Researcher: The target is a zinc ribbon domain-containing protein from Bacillales: MEKICNVCGENIAKGVFASRIAPVSLAYCESCLSKGAEAYYVVVTTAAISKSENPDFQMEKGLAEILTATLEVTGCTIEQFHEDVEVELQKYLETKK

The starting minibinder is: HILYFLYRMADFLVNQPGGEEVIEASLEMNYKRDPGILDEILEFIEKVDPKNKKLIRTVKKIIDKIKNQ

In silico complex, binder last:
Amino acid sequence: MEKICNVCGENIAKGVFASRIAPVSLAYCESCLSKGAEAYYVVVTTAAISKSENPDFQMEKGLAEILTATLEVTGCTIEQFHEDVEVELQKYLETKK
Amino acid sequence: HILYFLYRMADFLVNQPGGEEVIEASLEMNYKRDPGILDEILEFIEKVDPKNKKLIRTVKKIIDKIKNQ
């Protein structure tokens, strides 16, 4: 059964593998695996949760390589990423009540 | 916060072609480490996103499949 890469959305996945940064599995193509890219929503969610625990958290300092690879593959800008992280943070906080 | 990750992953994948198979893989991975996680994730989704009927239905189906292997 062929699956499309959950990271880039364009290539045929090599298989389903565990994410390096989240407790989930995703379909990755060879290109995204070799670059160390993750699904955009995984990177955004990781940053949001981390900021909820440490307001000084910056993805650019701790996981810069993964962030860079992910933005390159998805075509998202760093500005869009920061906006999405803030949105995701608020959604996460709502679930904690 | 593992429950939030699982919820967001499932919601992302439920509308993707072949996504159920990937959701199942994620849930199986976590079930092997914590057998109670499957009930916890279903309760979590029903609490935080009760209107997402497709997701809830899909996750219930996958949980039943995993528990009956």

Where does it sit?

Modeller: Its first helix lies against the target's helices, around Y41, T45, I49, E88 and Y92, and the loop carrying P23. Its second helix meets target K3 and the stretch from P23 to L26. All structures and binding outcomes here are computed, with none measured in a laboratory.

Researcher: Take Y4->K/F5->L/R8->Y/E21->R. Y4 packs on target T45, E88, K91, Y92 and T95, hydrogen bonding to E88. F5 rests on target A22, P23, T45, T46 and I49. R8 and E21 form salt bridges with target E88 and K3.

Modeller: Predicted binding is greatly reduced, and no reliable pose emerges. Two aromatic rings and both salt bridges are replaced together, so no single mutation can be blamed.

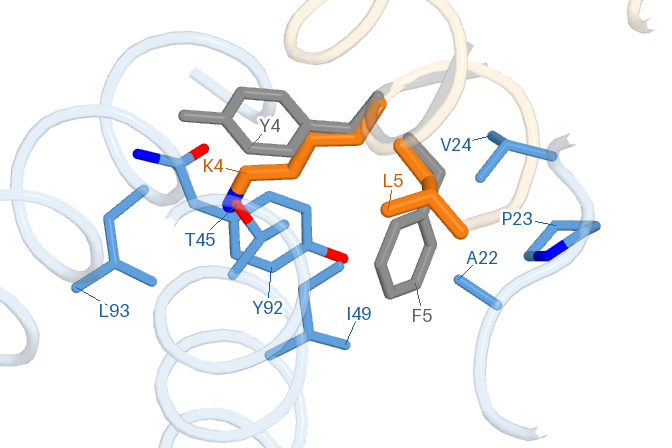
F5->L and Y4->K overlaid on the earlier pose near target P23, I49 and Y92, with old side chains gray, new ones orange and target residues blue. These views use one predicted model apiece and draw its polar contacts as dashes; the discussion ignores those that don't recur across predictions.

Researcher: What about R8->Q alone? Besides pairing with target E88, the arginine sits near positively charged K91.

Modeller: Predicted binding is essentially unchanged. Q8 hydrogen bonds to target E88 and packs on Y41. Losing the salt bridge may be offset by relieving repulsion. The starting design remains the reference.

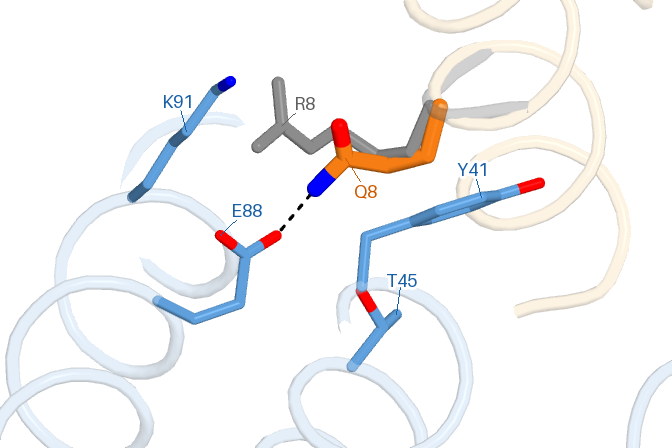
R8->Q beside target Y41, E88 and K91.

Researcher: And H1->N/Y4->E/V22->A/N30->Y? Alongside Y4's contacts, H1 touches target I49, Y92 and E53, V22 packs on K3 and L26, and N30 hydrogen bonds to P23's backbone.

Modeller: Computed binding goes down sharply, leaving the placement uncertain. Glutamate near target E88 could be repelled, but the other mutations may matter too.

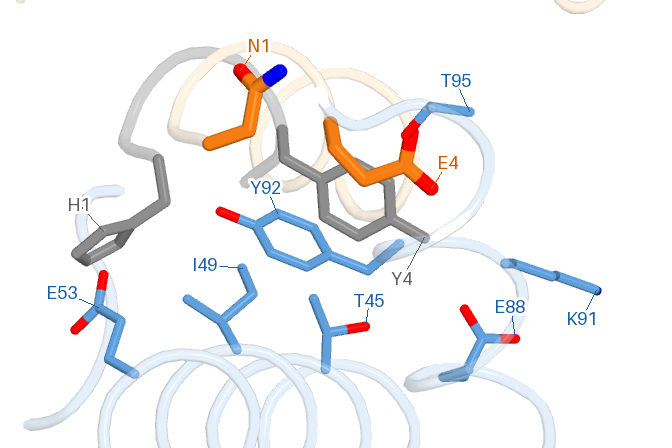
Y4->E and H1->N near target I49, E53, E88 and Y92.

Researcher: How does I2->T/Y4->R/F44->Y/K47->T fare? I2 touches target P23, Y4 and F44 both touch T95, and K47 only grazes K97.

Modeller: Predicted binding is reduced. T2 still reaches target P23, but R4 keeps only Y92, and neither Y44 nor T47 makes a lasting contact. Thinner packing is a plausible cause.

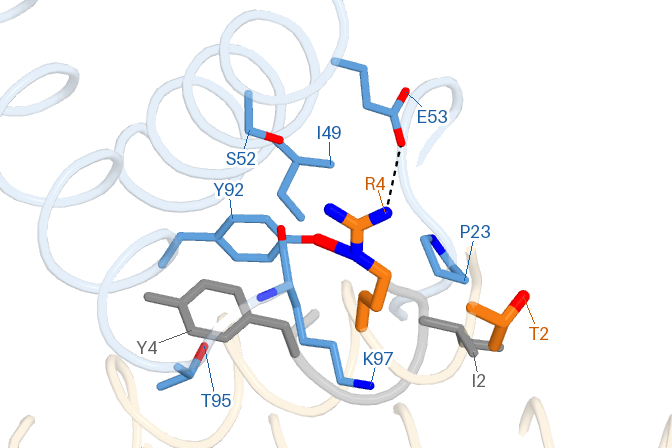
Y4->R and I2->T near target P23, Y92 and T95.

Researcher: Consider H1->M/R8->Q. H1 packs on target I49 and Y92 and hydrogen bonds to E53, while R8 pairs with E88.

Modeller: Predicted binding is improved, making this the reference. M1 keeps the packing without the hydrogen bond, and Q8 hydrogen bonds to target T45 and E88. Since R8->Q alone is neutral, methionine probably helps by suiting that nonpolar patch, possibly in concert with Q8.

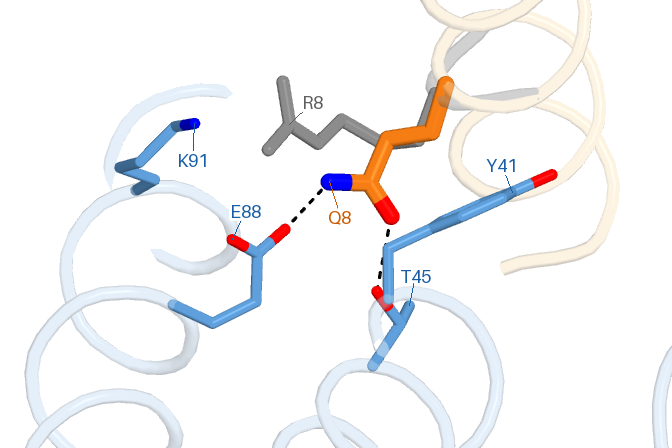
R8->Q among target Y41, T45, E88 and K91.

Researcher: What happens with Y4->E/F5->Y/L13->M/E21->A? Y4 and F5 both lie against target T45, L13 touches L26, and E21 pairs with K3.

Modeller: Computed binding goes far down, with no dependable pose. Removing Y4's ring and the salt bridge could both contribute.

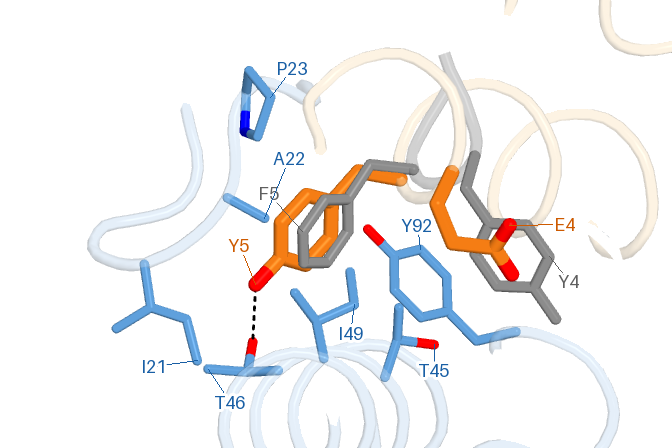
F5->Y and Y4->E near target P23, T45 and Y92.

Researcher: And Y4->W/F5->Y/L13->F/S26->D? Here the Y4 and F5 sites stay aromatic. L13 touches target L26, while S26 packs on V24 and hydrogen bonds to S25's backbone.

Modeller: Predicted binding is strongly reduced, and the binder shifts. W4 still hydrogen bonds to target E88, Y5 bonds to T46, and F13 and D26 turn to Y41. Binder I2 and M9 lose target P23 and V24. The bulkier residues may disturb the fit along that loop.

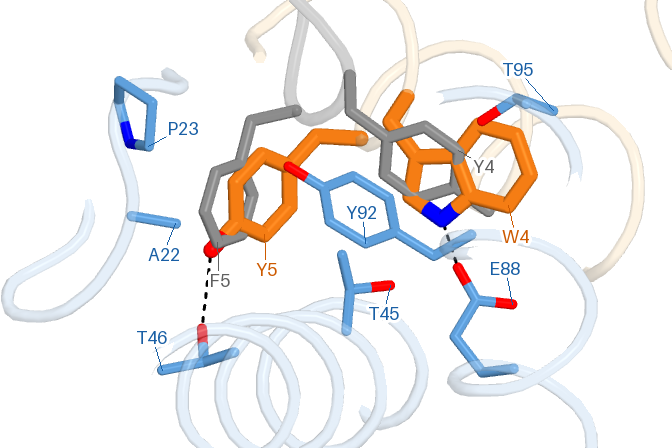
F5->Y and Y4->W near target P23, T46, E88 and Y92.

Researcher: What does Y4->N do by itself? The tyrosine packs on target T45, E88, Y92 and T95 and hydrogen bonds to E88.

Modeller: Computed binding goes down steeply, and no trustworthy pose remains. This isolates Y4's importance: asparagine can hydrogen bond, but is probably too small to replace the ring's packing.

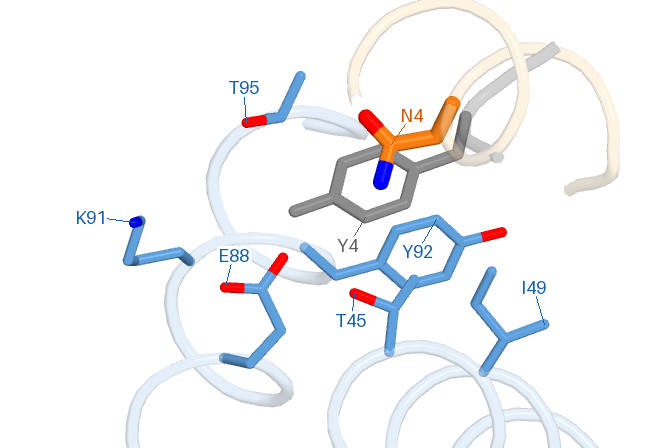
Y4->N near target T45, E88, Y92 and T95.

Researcher: How about M1->R, where methionine rests on target I49 and Y92?

Modeller: Predicted binding is reduced. R1 keeps target I49 and gains a salt bridge with E53, but leaves Y92, and contacts farther along the helix disappear. Nonpolar packing seems worth more here than an exposed charge pair.

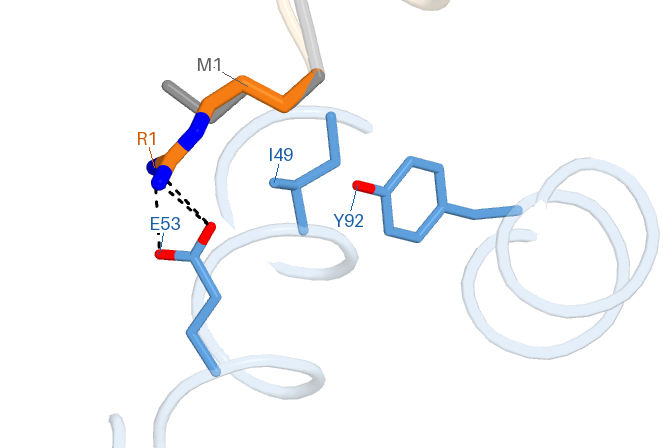
M1->R beside target I49, E53 and Y92.

Researcher: And S26->A? The serine touches target V24 and hydrogen bonds to S25's backbone.

Modeller: Computed binding goes down. A26 packs on target S25 but cannot make that bond, and binder M29 loses target P23. The hydroxyl probably helps position the second helix.

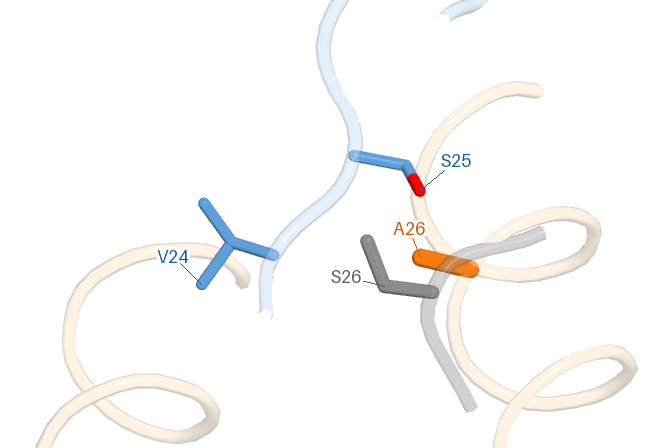
S26->A beside target V24 and S25.

Researcher: What about F5->Q? The ring covers target A22, P23, T45, T46 and I49.

Modeller: Predicted binding is improved, and this becomes the reference. Q5 touches only target P23 and I49, so the contacts don't explain the gain.

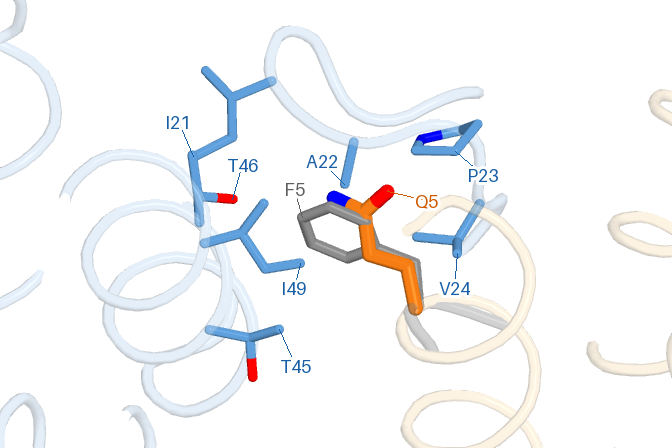
F5->Q among target A22, P23, T45, T46 and I49.

Researcher: And F12->K, where phenylalanine packs on target N6, L26 and Y41?

Modeller: Computed binding goes up, so K12 joins the reference. It keeps only target Y41. Lysine's long chain may lie well against that ring while its charge stays in water, though that is conjecture.

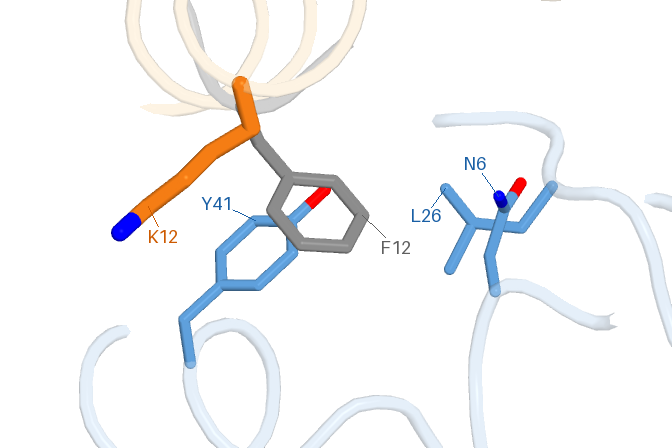
F12->K near target N6, L26 and Y41.

Researcher: Consider Q5->F/Q16->N/K32->E/I63->A. Q5 touches target P23 and I49, while the others have no stable contact.

Modeller: Predicted binding is improved, and all four carry forward. F5 regains target A22, T45 and T46, while the rest stay off the interface. Glutamine wins at position 5 in the earlier background, so the ring cannot simply take the credit. The other mutations might act through the binder's fold or charge.

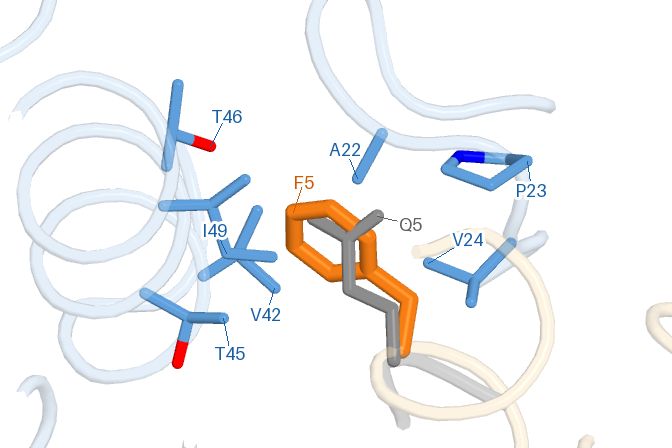
Q5->F among target A22, P23, T45, T46 and I49.

Researcher: How does L6->M fare? The leucine just brushes target P23 and V24.

Modeller: Predicted binding is reduced, although M6 packs on target V24. The contacts leave this unexplained; perhaps leucine better supports the binder's own core.

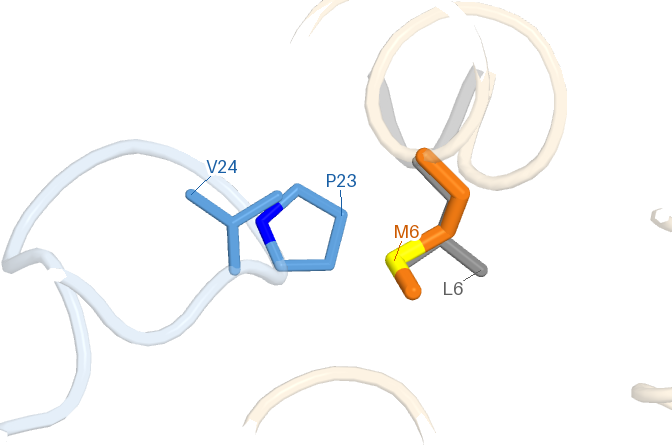
L6->M beside target P23 and V24.

Researcher: And V22->N, where valine packs on target K3 and L26?

Modeller: Computed binding goes down markedly. N22 hydrogen bonds to target K3 and N6 but loses the packing. Those bonds probably cannot repay the loss of nonpolar contact with L26.

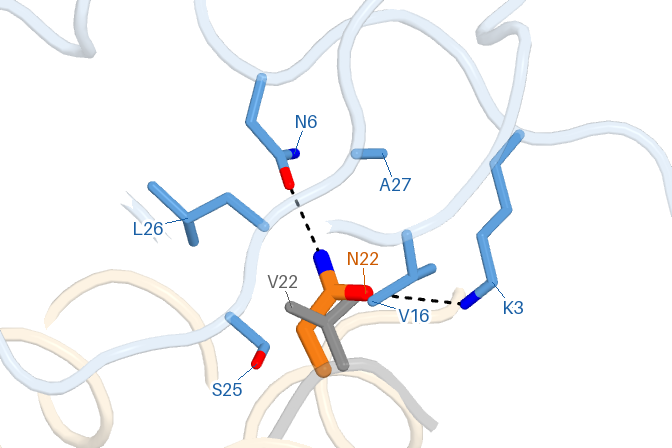
V22->N near target K3, N6 and L26.

Researcher: What about K12->Q? The lysine lies against target Y41.

Modeller: Predicted binding is reduced. Q12 still packs on target Y41, while binder V22 loses target K3 and binder M1 regains Y92. With lysine ahead of both glutamine and phenylalanine, its charge or flexible reach may matter.

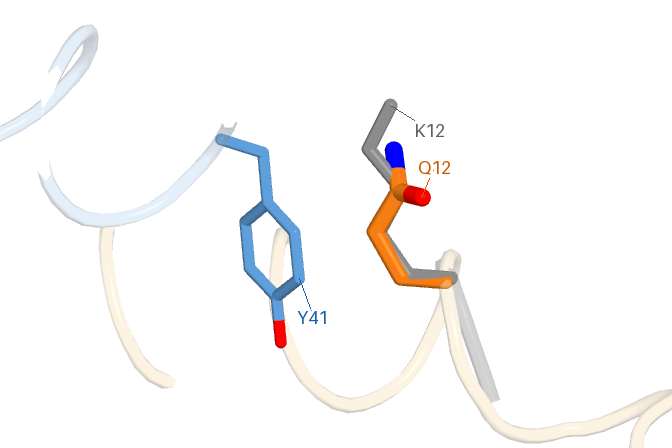
K12->Q beside target Y41.

Researcher: Which design is best overall?

Modeller: The reference carrying H1->M/R8->Q/F12->K/Q16->N/K32->E/I63->A. Its predicted binding is greatly improved over the start, with a confidently modelled interface: MILYFLYQMADKLVNNPGGEEVIEASLEMNYERDPGILDEILEFIEKVDPKNKKLIRTVKKIADKIKNQ

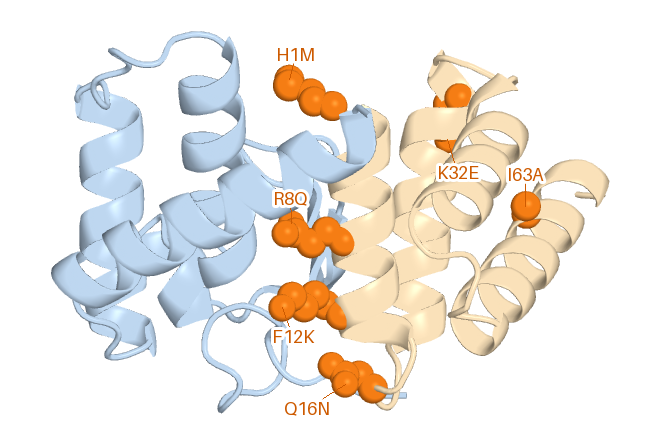
The final complex, with the target pale blue, the binder pale orange and side chains differing from the start as orange spheres.

Researcher: So what does this target want from a binder?

Modeller: The predictions favor tyrosine at binder position 4, packed against target T45, Y92 and T95 and hydrogen bonded to E88. They favor methionine at 1 against target I49 and lysine at 12 against Y41. Glutamine at 8 bridges target T45 and E88, though it brings no gain alone. Position 5, over target P23 and I49, accepts phenylalanine or glutamine.

On the second helix, they favor nonpolar valine at 22 against target L26, and serine at 26 bonding to S25's backbone. Binder E21 and N30 keep their bonds to target K3 and P23, but neither is tested alone.

The predictions disfavor small or charged replacements for Y4, methionine at 6, enlarging several interface residues together, and trading nonpolar packing for polar bonds at positions 1 and 22.